The target was Protein C10, from Eutheria.

Target sequence: MASASAQPAALSAEQAKVVLAEVIQAFSAPENAVRMDEARDNACNDMGKMLQFVLPVATQIQQEVIKAYGFSCDGEGVLKFARLVKSYEAQDPEIASLSGKLKALFLPPMTLPPHGPASGSSVAAS

Starting nanobody (VHH), numbered sequentially along the chain: EVQLVESGGGVVQPGGSLRLSCAASGFTFRYNPMYWYRQAAGIERELIAYIGLDGEAGYVDSVKGRFTISRDNSENTMYLQMNSLRAEDTGLYYCARLSGIIIPPGGPIDDYFHWGQGTLVTVSS

All structures and binding outcomes described here were predicted by computation, and none was measured.

The first change, p.Phe113Val in the binder's CDR3, greatly reduced predicted binding. Phe113 had rested against target Leu51, whereas valine made no lasting contact, and binder Tyr112 also lost target Leu55. Valine was probably too short to cover this hydrophobic helix surface, and contacts gained elsewhere did not compensate. The starting design remained the baseline.

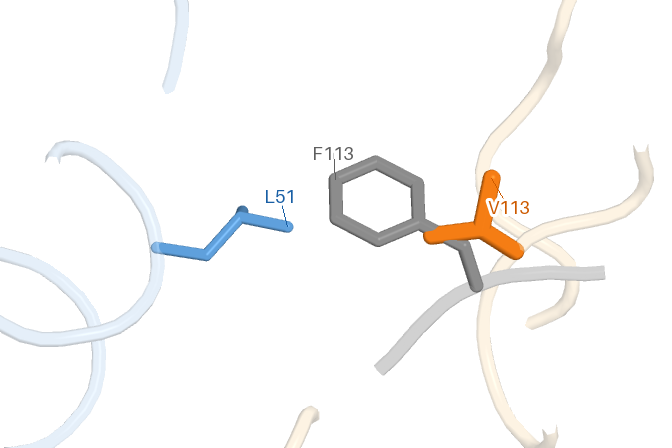
The p.Phe113Val change beside target Leu51, with the old side chain in gray, the new one in orange and the target in blue. In every panel, a dashed line is a polar contact in that particular model; some don't hold up in repeat predictions, and the text doesn't count them.

At the same position, p.Phe113Asn gave a far poorer predicted binder. The variant could not be placed reliably on the target, so its contacts were unknown. A small polar amide was presumably a poor substitute for the ring that had covered target Leu51.

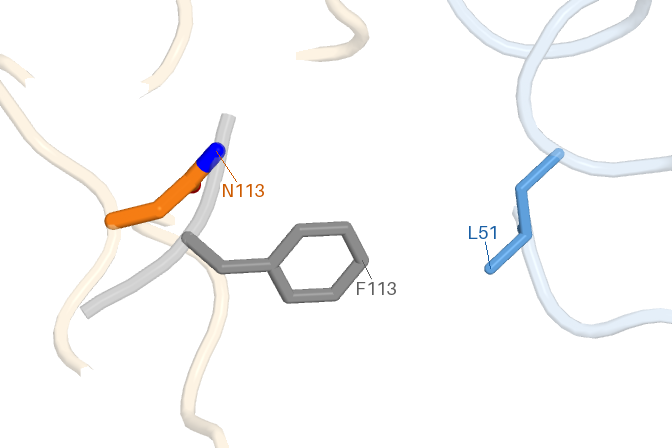
The p.Phe113Asn variant laid onto the baseline pose, with target Leu51.

With p.Ile101Leu in CDR3, predicted binding was essentially unchanged. Ile101 lay among target Phe81, Ala82, Val85, Ser99, Leu102 and Lys103, and its backbone hydrogen-bonded to Gln62. Leucine gave up that bond and the contacts with Ala82 and Lys103, but reached target Leu20. The pocket appeared to accept either aliphatic shape, and Ile101 was retained.

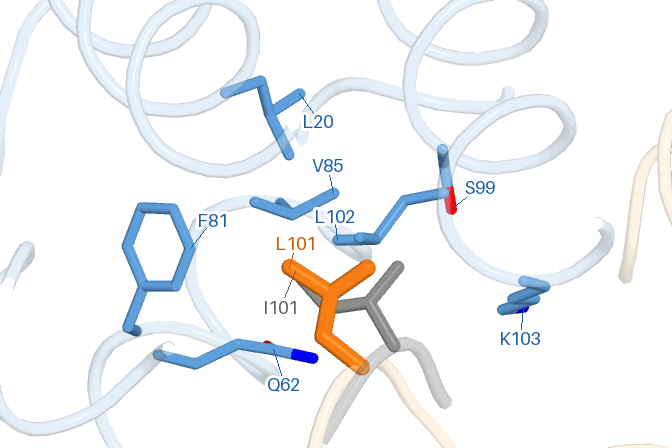
The p.Ile101Leu change among target Leu20, Gln62, Phe81, Val85, Ser99, Leu102 and Lys103.

The CDR2 variant p.Glu56Val was markedly inferior by the score. Glu56 had lain against target Met110, while valine found no stable partner, and the hydrogen bond from binder Tyr50 to the backbone of target Pro109 disappeared. Valine branches close to the main chain, which may have disturbed the fit against this target loop.

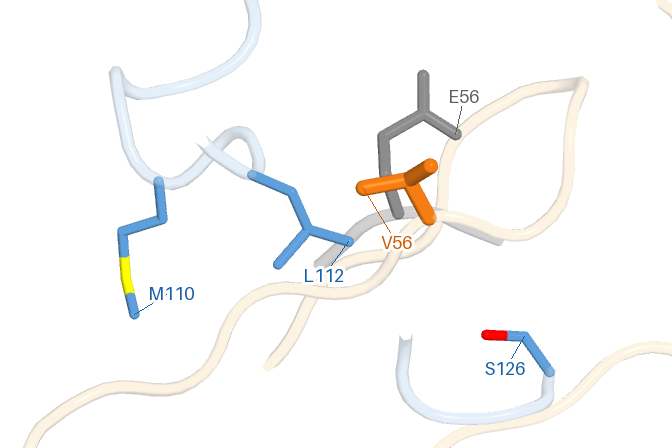
The p.Glu56Val change with target Met110, Leu112 and Ser126.

In CDR1, p.Thr28Ile left predicted binding about the same and was not kept. Threonine and isoleucine each only grazed target Ala96, so the added hydrophobic surface probably had little to bury itself against.

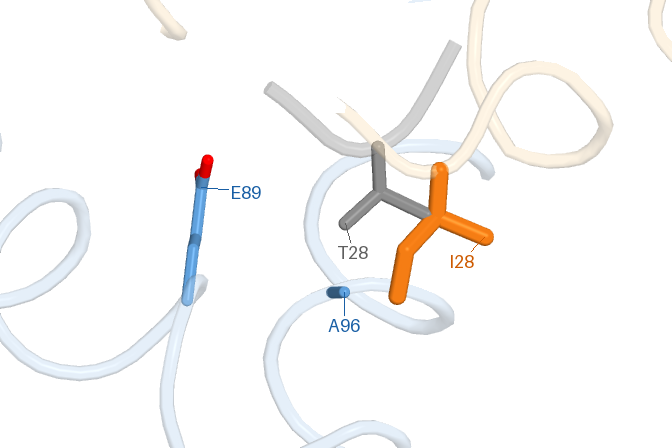
The p.Thr28Ile change with target Glu89 and Ala96.

The change p.Ile101Arg sharply reduced predicted binding. No dependable model of the complex emerged. Isoleucine had occupied a largely nonpolar pocket lined by target Phe81, Val85 and Leu102, where a long, charged side chain would probably be hard to fit and costly to strip of water.

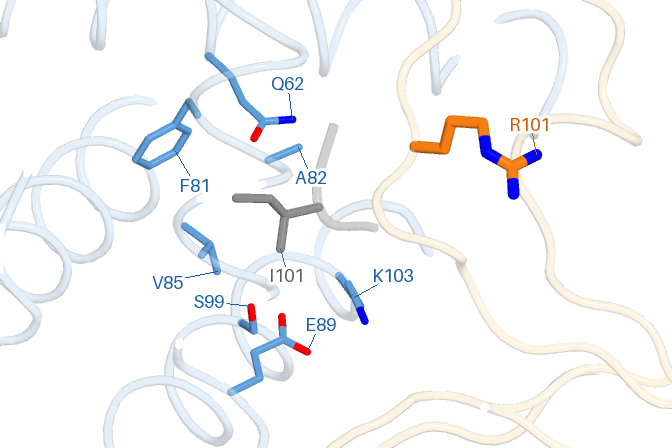
The p.Ile101Arg variant laid onto the baseline pose, with target Gln62, Phe81, Ala82, Val85, Glu89, Ser99 and Lys103.

Introducing p.Gly58Trp into CDR2 produced a much poorer predicted binder. Glycine had only brushed target Pro109 and Met110. Tryptophan packed against Pro109, but binder Tyr50 lost its hydrogen bond to that residue's backbone. The bulky ring may have crowded the target loop at a cost greater than the value of its new contact.

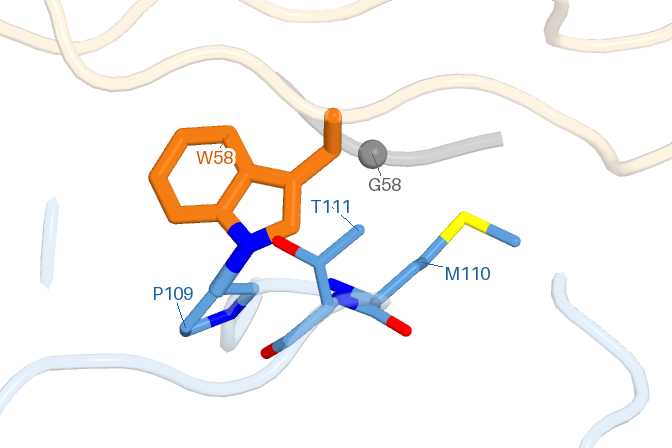
The p.Gly58Trp change beside target Pro109, Met110 and Thr111.

The variant p.Asp54Leu, also in CDR2, was far inferior by the score. Neither side chain held a steady contact with the target, so the contacts did not explain the result. One possibility was that the binder's loop preferred a polar or acidic residue here.

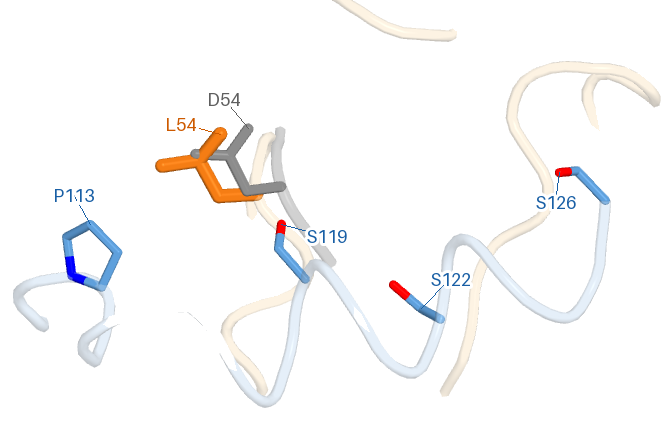
The p.Asp54Leu change with target Pro113, Ser119, Ser122 and Ser126.

With p.Tyr50Ile in CDR2, predicted binding was improved. Tyrosine had touched target Met47 and the stretch from Leu107 to Met110, hydrogen-bonding to the Pro109 backbone. Isoleucine kept only Met47, Pro108 and Met110. Nearby, binder Leu53 replaced binder Pro33 against target Ala104, and binder Tyr35 lost target Leu107. A compact nonpolar residue may have fitted between the methionines well enough to outweigh the lost bond. This variant became the baseline.

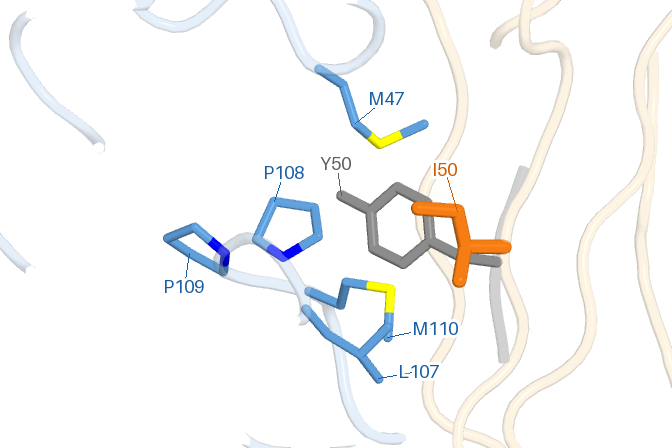
The p.Tyr50Ile change among target Met47, Leu107, Pro108, Pro109 and Met110.

On that background, p.Ile103Tyr in CDR3 was about equal by the score. Tyrosine preserved the contact with target Leu55, added Phe106 and formed a backbone hydrogen bond to Thr59. However, binder Ile102 lost target Gln62 and binder Tyr112 lost target Leu51. Gains and losses seemed to cancel, and Ile103 stayed.

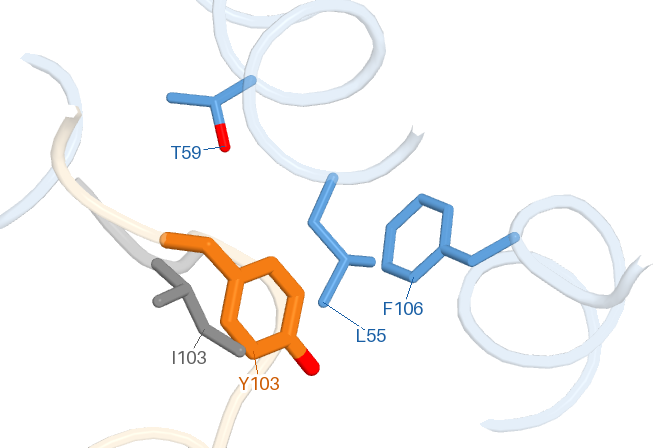
The p.Ile103Tyr change beside target Leu55, Thr59 and Phe106.

The change p.Glu56Ala made no appreciable difference to predicted binding and was not adopted. In this baseline Glu56 touched target Met110, Thr111 and Leu112, and alanine still reached Met110 and Leu112. The carboxylate therefore appeared dispensable. The earlier result with valine might have reflected its branched shape, or the presence of Tyr50 in that binder.

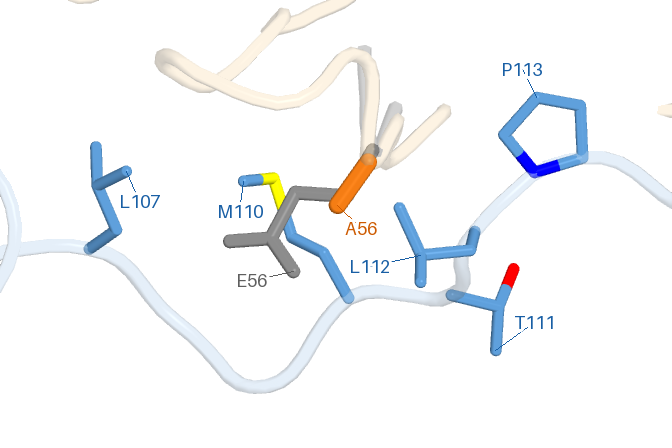
The p.Glu56Ala change with target Leu107, Met110, Thr111, Leu112 and Pro113.

The variant p.Ile101Tyr was a far poorer predicted binder. Tyrosine touched target Gln62, Leu102 and Phe106, but lost the backbone hydrogen bond and the packing against Phe81, Ala82, Val85, Ser99 and Lys103. Taken with leucine and arginine, this suggested a pocket suited to a medium-sized aliphatic side chain, with little tolerance for larger, more polar ones.

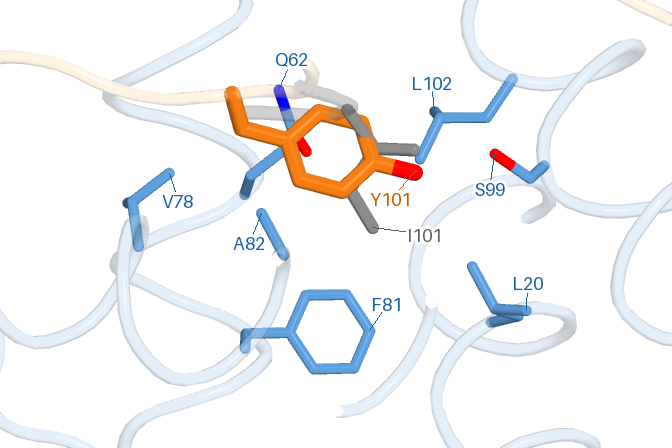
The p.Ile101Tyr change, with the baseline binder laid onto the new pose, among target Leu20, Gln62, Val78, Phe81, Ala82, Ser99 and Leu102.

At the adjacent CDR3 position, p.Ile102Phe was superior by the score. Isoleucine had contacted target Gln62, Val78 and Ala82, whereas phenylalanine lay against Thr59, Val78 and Leu79. Binder Pro104 gave up target Leu79, and binder Pro105 gained target Leu55. The broad ring may have spanned these helical surfaces more effectively. Phe102 joined Ile50 in the baseline.

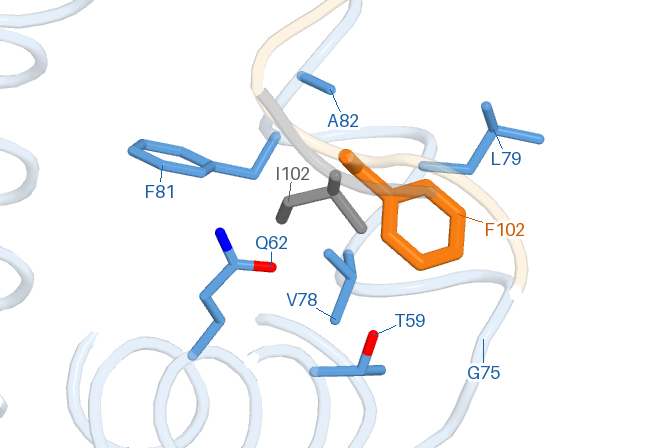
The p.Ile102Phe change among target Thr59, Gln62, Gly75, Val78, Leu79, Phe81 and Ala82.

In CDR2, p.Ala57Thr reduced predicted binding. Both residues formed the same main-chain hydrogen bond with the backbone of target Thr111, so the contacts offered no explanation. The larger, branched side chain may have been less easily accommodated where the two chains ran close together.

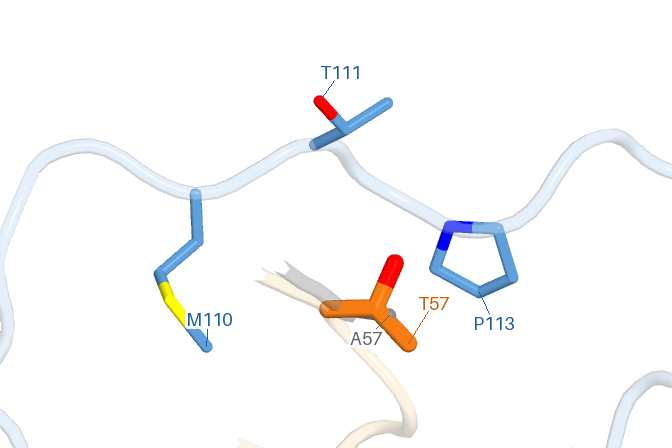
The p.Ala57Thr change beside target Met110, Thr111 and Pro113.

The CDR3 change p.Leu98Lys left the design far inferior by the score. Leu98 had packed against target Lys103, and the variant had no trustworthy binding pose. Binder Arg97 already lay close to that lysine, so a further positive charge probably added repulsion while removing a nonpolar contact.

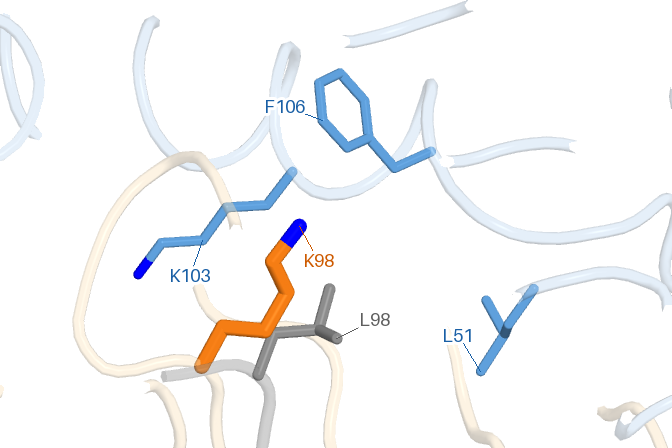
The p.Leu98Lys change with target Leu51, Lys103 and Phe106.

After p.Asp54Glu, predicted binding was much as before. Aspartate lightly touched target Leu112 and Ala125, and glutamate only Leu112, while binder Ile103 gained target Phe106. Unlike leucine, glutamate preserved the negative charge, which fitted a preference for an acidic or polar residue at this edge of the interface. The baseline kept Asp54.

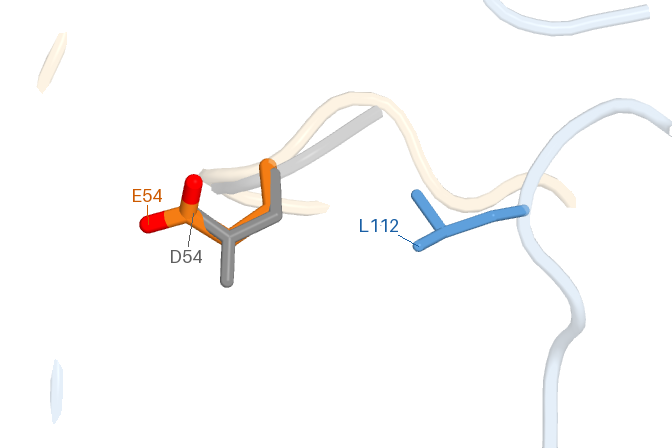
The p.Asp54Glu change beside target Leu112.

The CDR1 variant p.Tyr31Arg was a much poorer predicted binder. Arginine still contacted target Ala96 and Ser97, as tyrosine had, but the binder shifted on the target. Among the rearrangements, binder Ile101, Phe102 and Pro105 lost target Lys103, Leu79 and Leu55, respectively. The flat, uncharged ring may have helped set an orientation that suited CDR3.

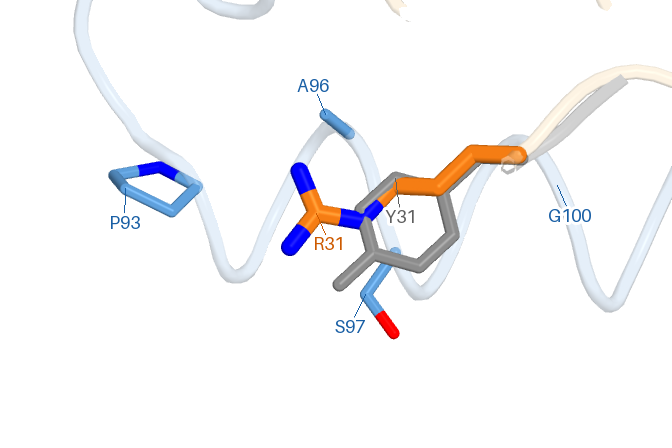
The p.Tyr31Arg change with target Pro93, Ala96, Ser97 and Gly100.

The change p.Ile103Leu gave a comparable predicted binder and was not carried forward. Leucine kept target Leu55 and added Leu51 and Phe106. Binder Pro105 gained target Thr59, while binder Tyr112 lost target Gln52. As with tyrosine here, wider contact brought no clear benefit, suggesting that several large side chains could cover Leu55 adequately.

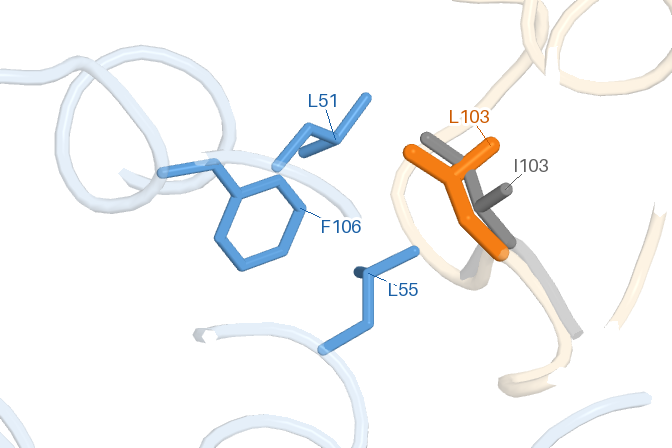
The p.Ile103Leu change among target Leu51, Leu55 and Phe106.

The best design overall carried p.Tyr50Ile + p.Ile102Phe. It was a far better predicted binder than the starting nanobody, and its interface was modelled with confidence.

Final sequence: EVQLVESGGGVVQPGGSLRLSCAASGFTFRYNPMYWYRQAAGIERELIAIIGLDGEAGYVDSVKGRFTISRDNSENTMYLQMNSLRAEDTGLYYCARLSGIFIPPGGPIDDYFHWGQGTLVTVSS

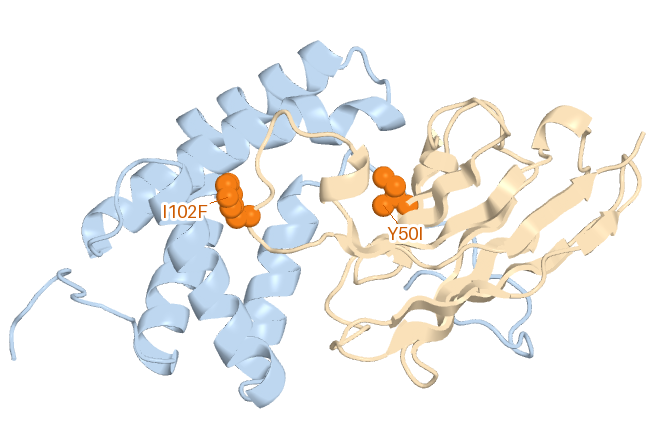
The whole final complex, with the target in pale blue, the binder in pale orange and the side chains of p.Tyr50Ile + p.Ile102Phe as orange spheres.

Against this target, the predictions favored a largely hydrophobic interface built around the binder's CDR3. Position 101 called for isoleucine or leucine in the pocket lined by target Phe81, Val85 and Leu102. Phenylalanine was preferred at 102, against target Thr59, Val78 and Leu79, and at 113, against target Leu51. Binder Leu98 suited the surface of target Lys103, while position 103 accepted isoleucine, leucine or tyrosine over target Leu55.

In the binder's other loops, the predictions favored Tyr31 against target Ala96 and Ser97, and Ile50 against target Met47, Pro108 and Met110. Small residues did best at binder positions 57 and 58, alongside the target loop, with an acidic residue at 54 and either glutamate or alanine at 56. They disfavored positive charge at 31, 98 or 101, tyrosine at 101, smaller side chains at 113, added bulk at 57 or 58 and, at least alongside Tyr50, leucine at 54 or valine at 56.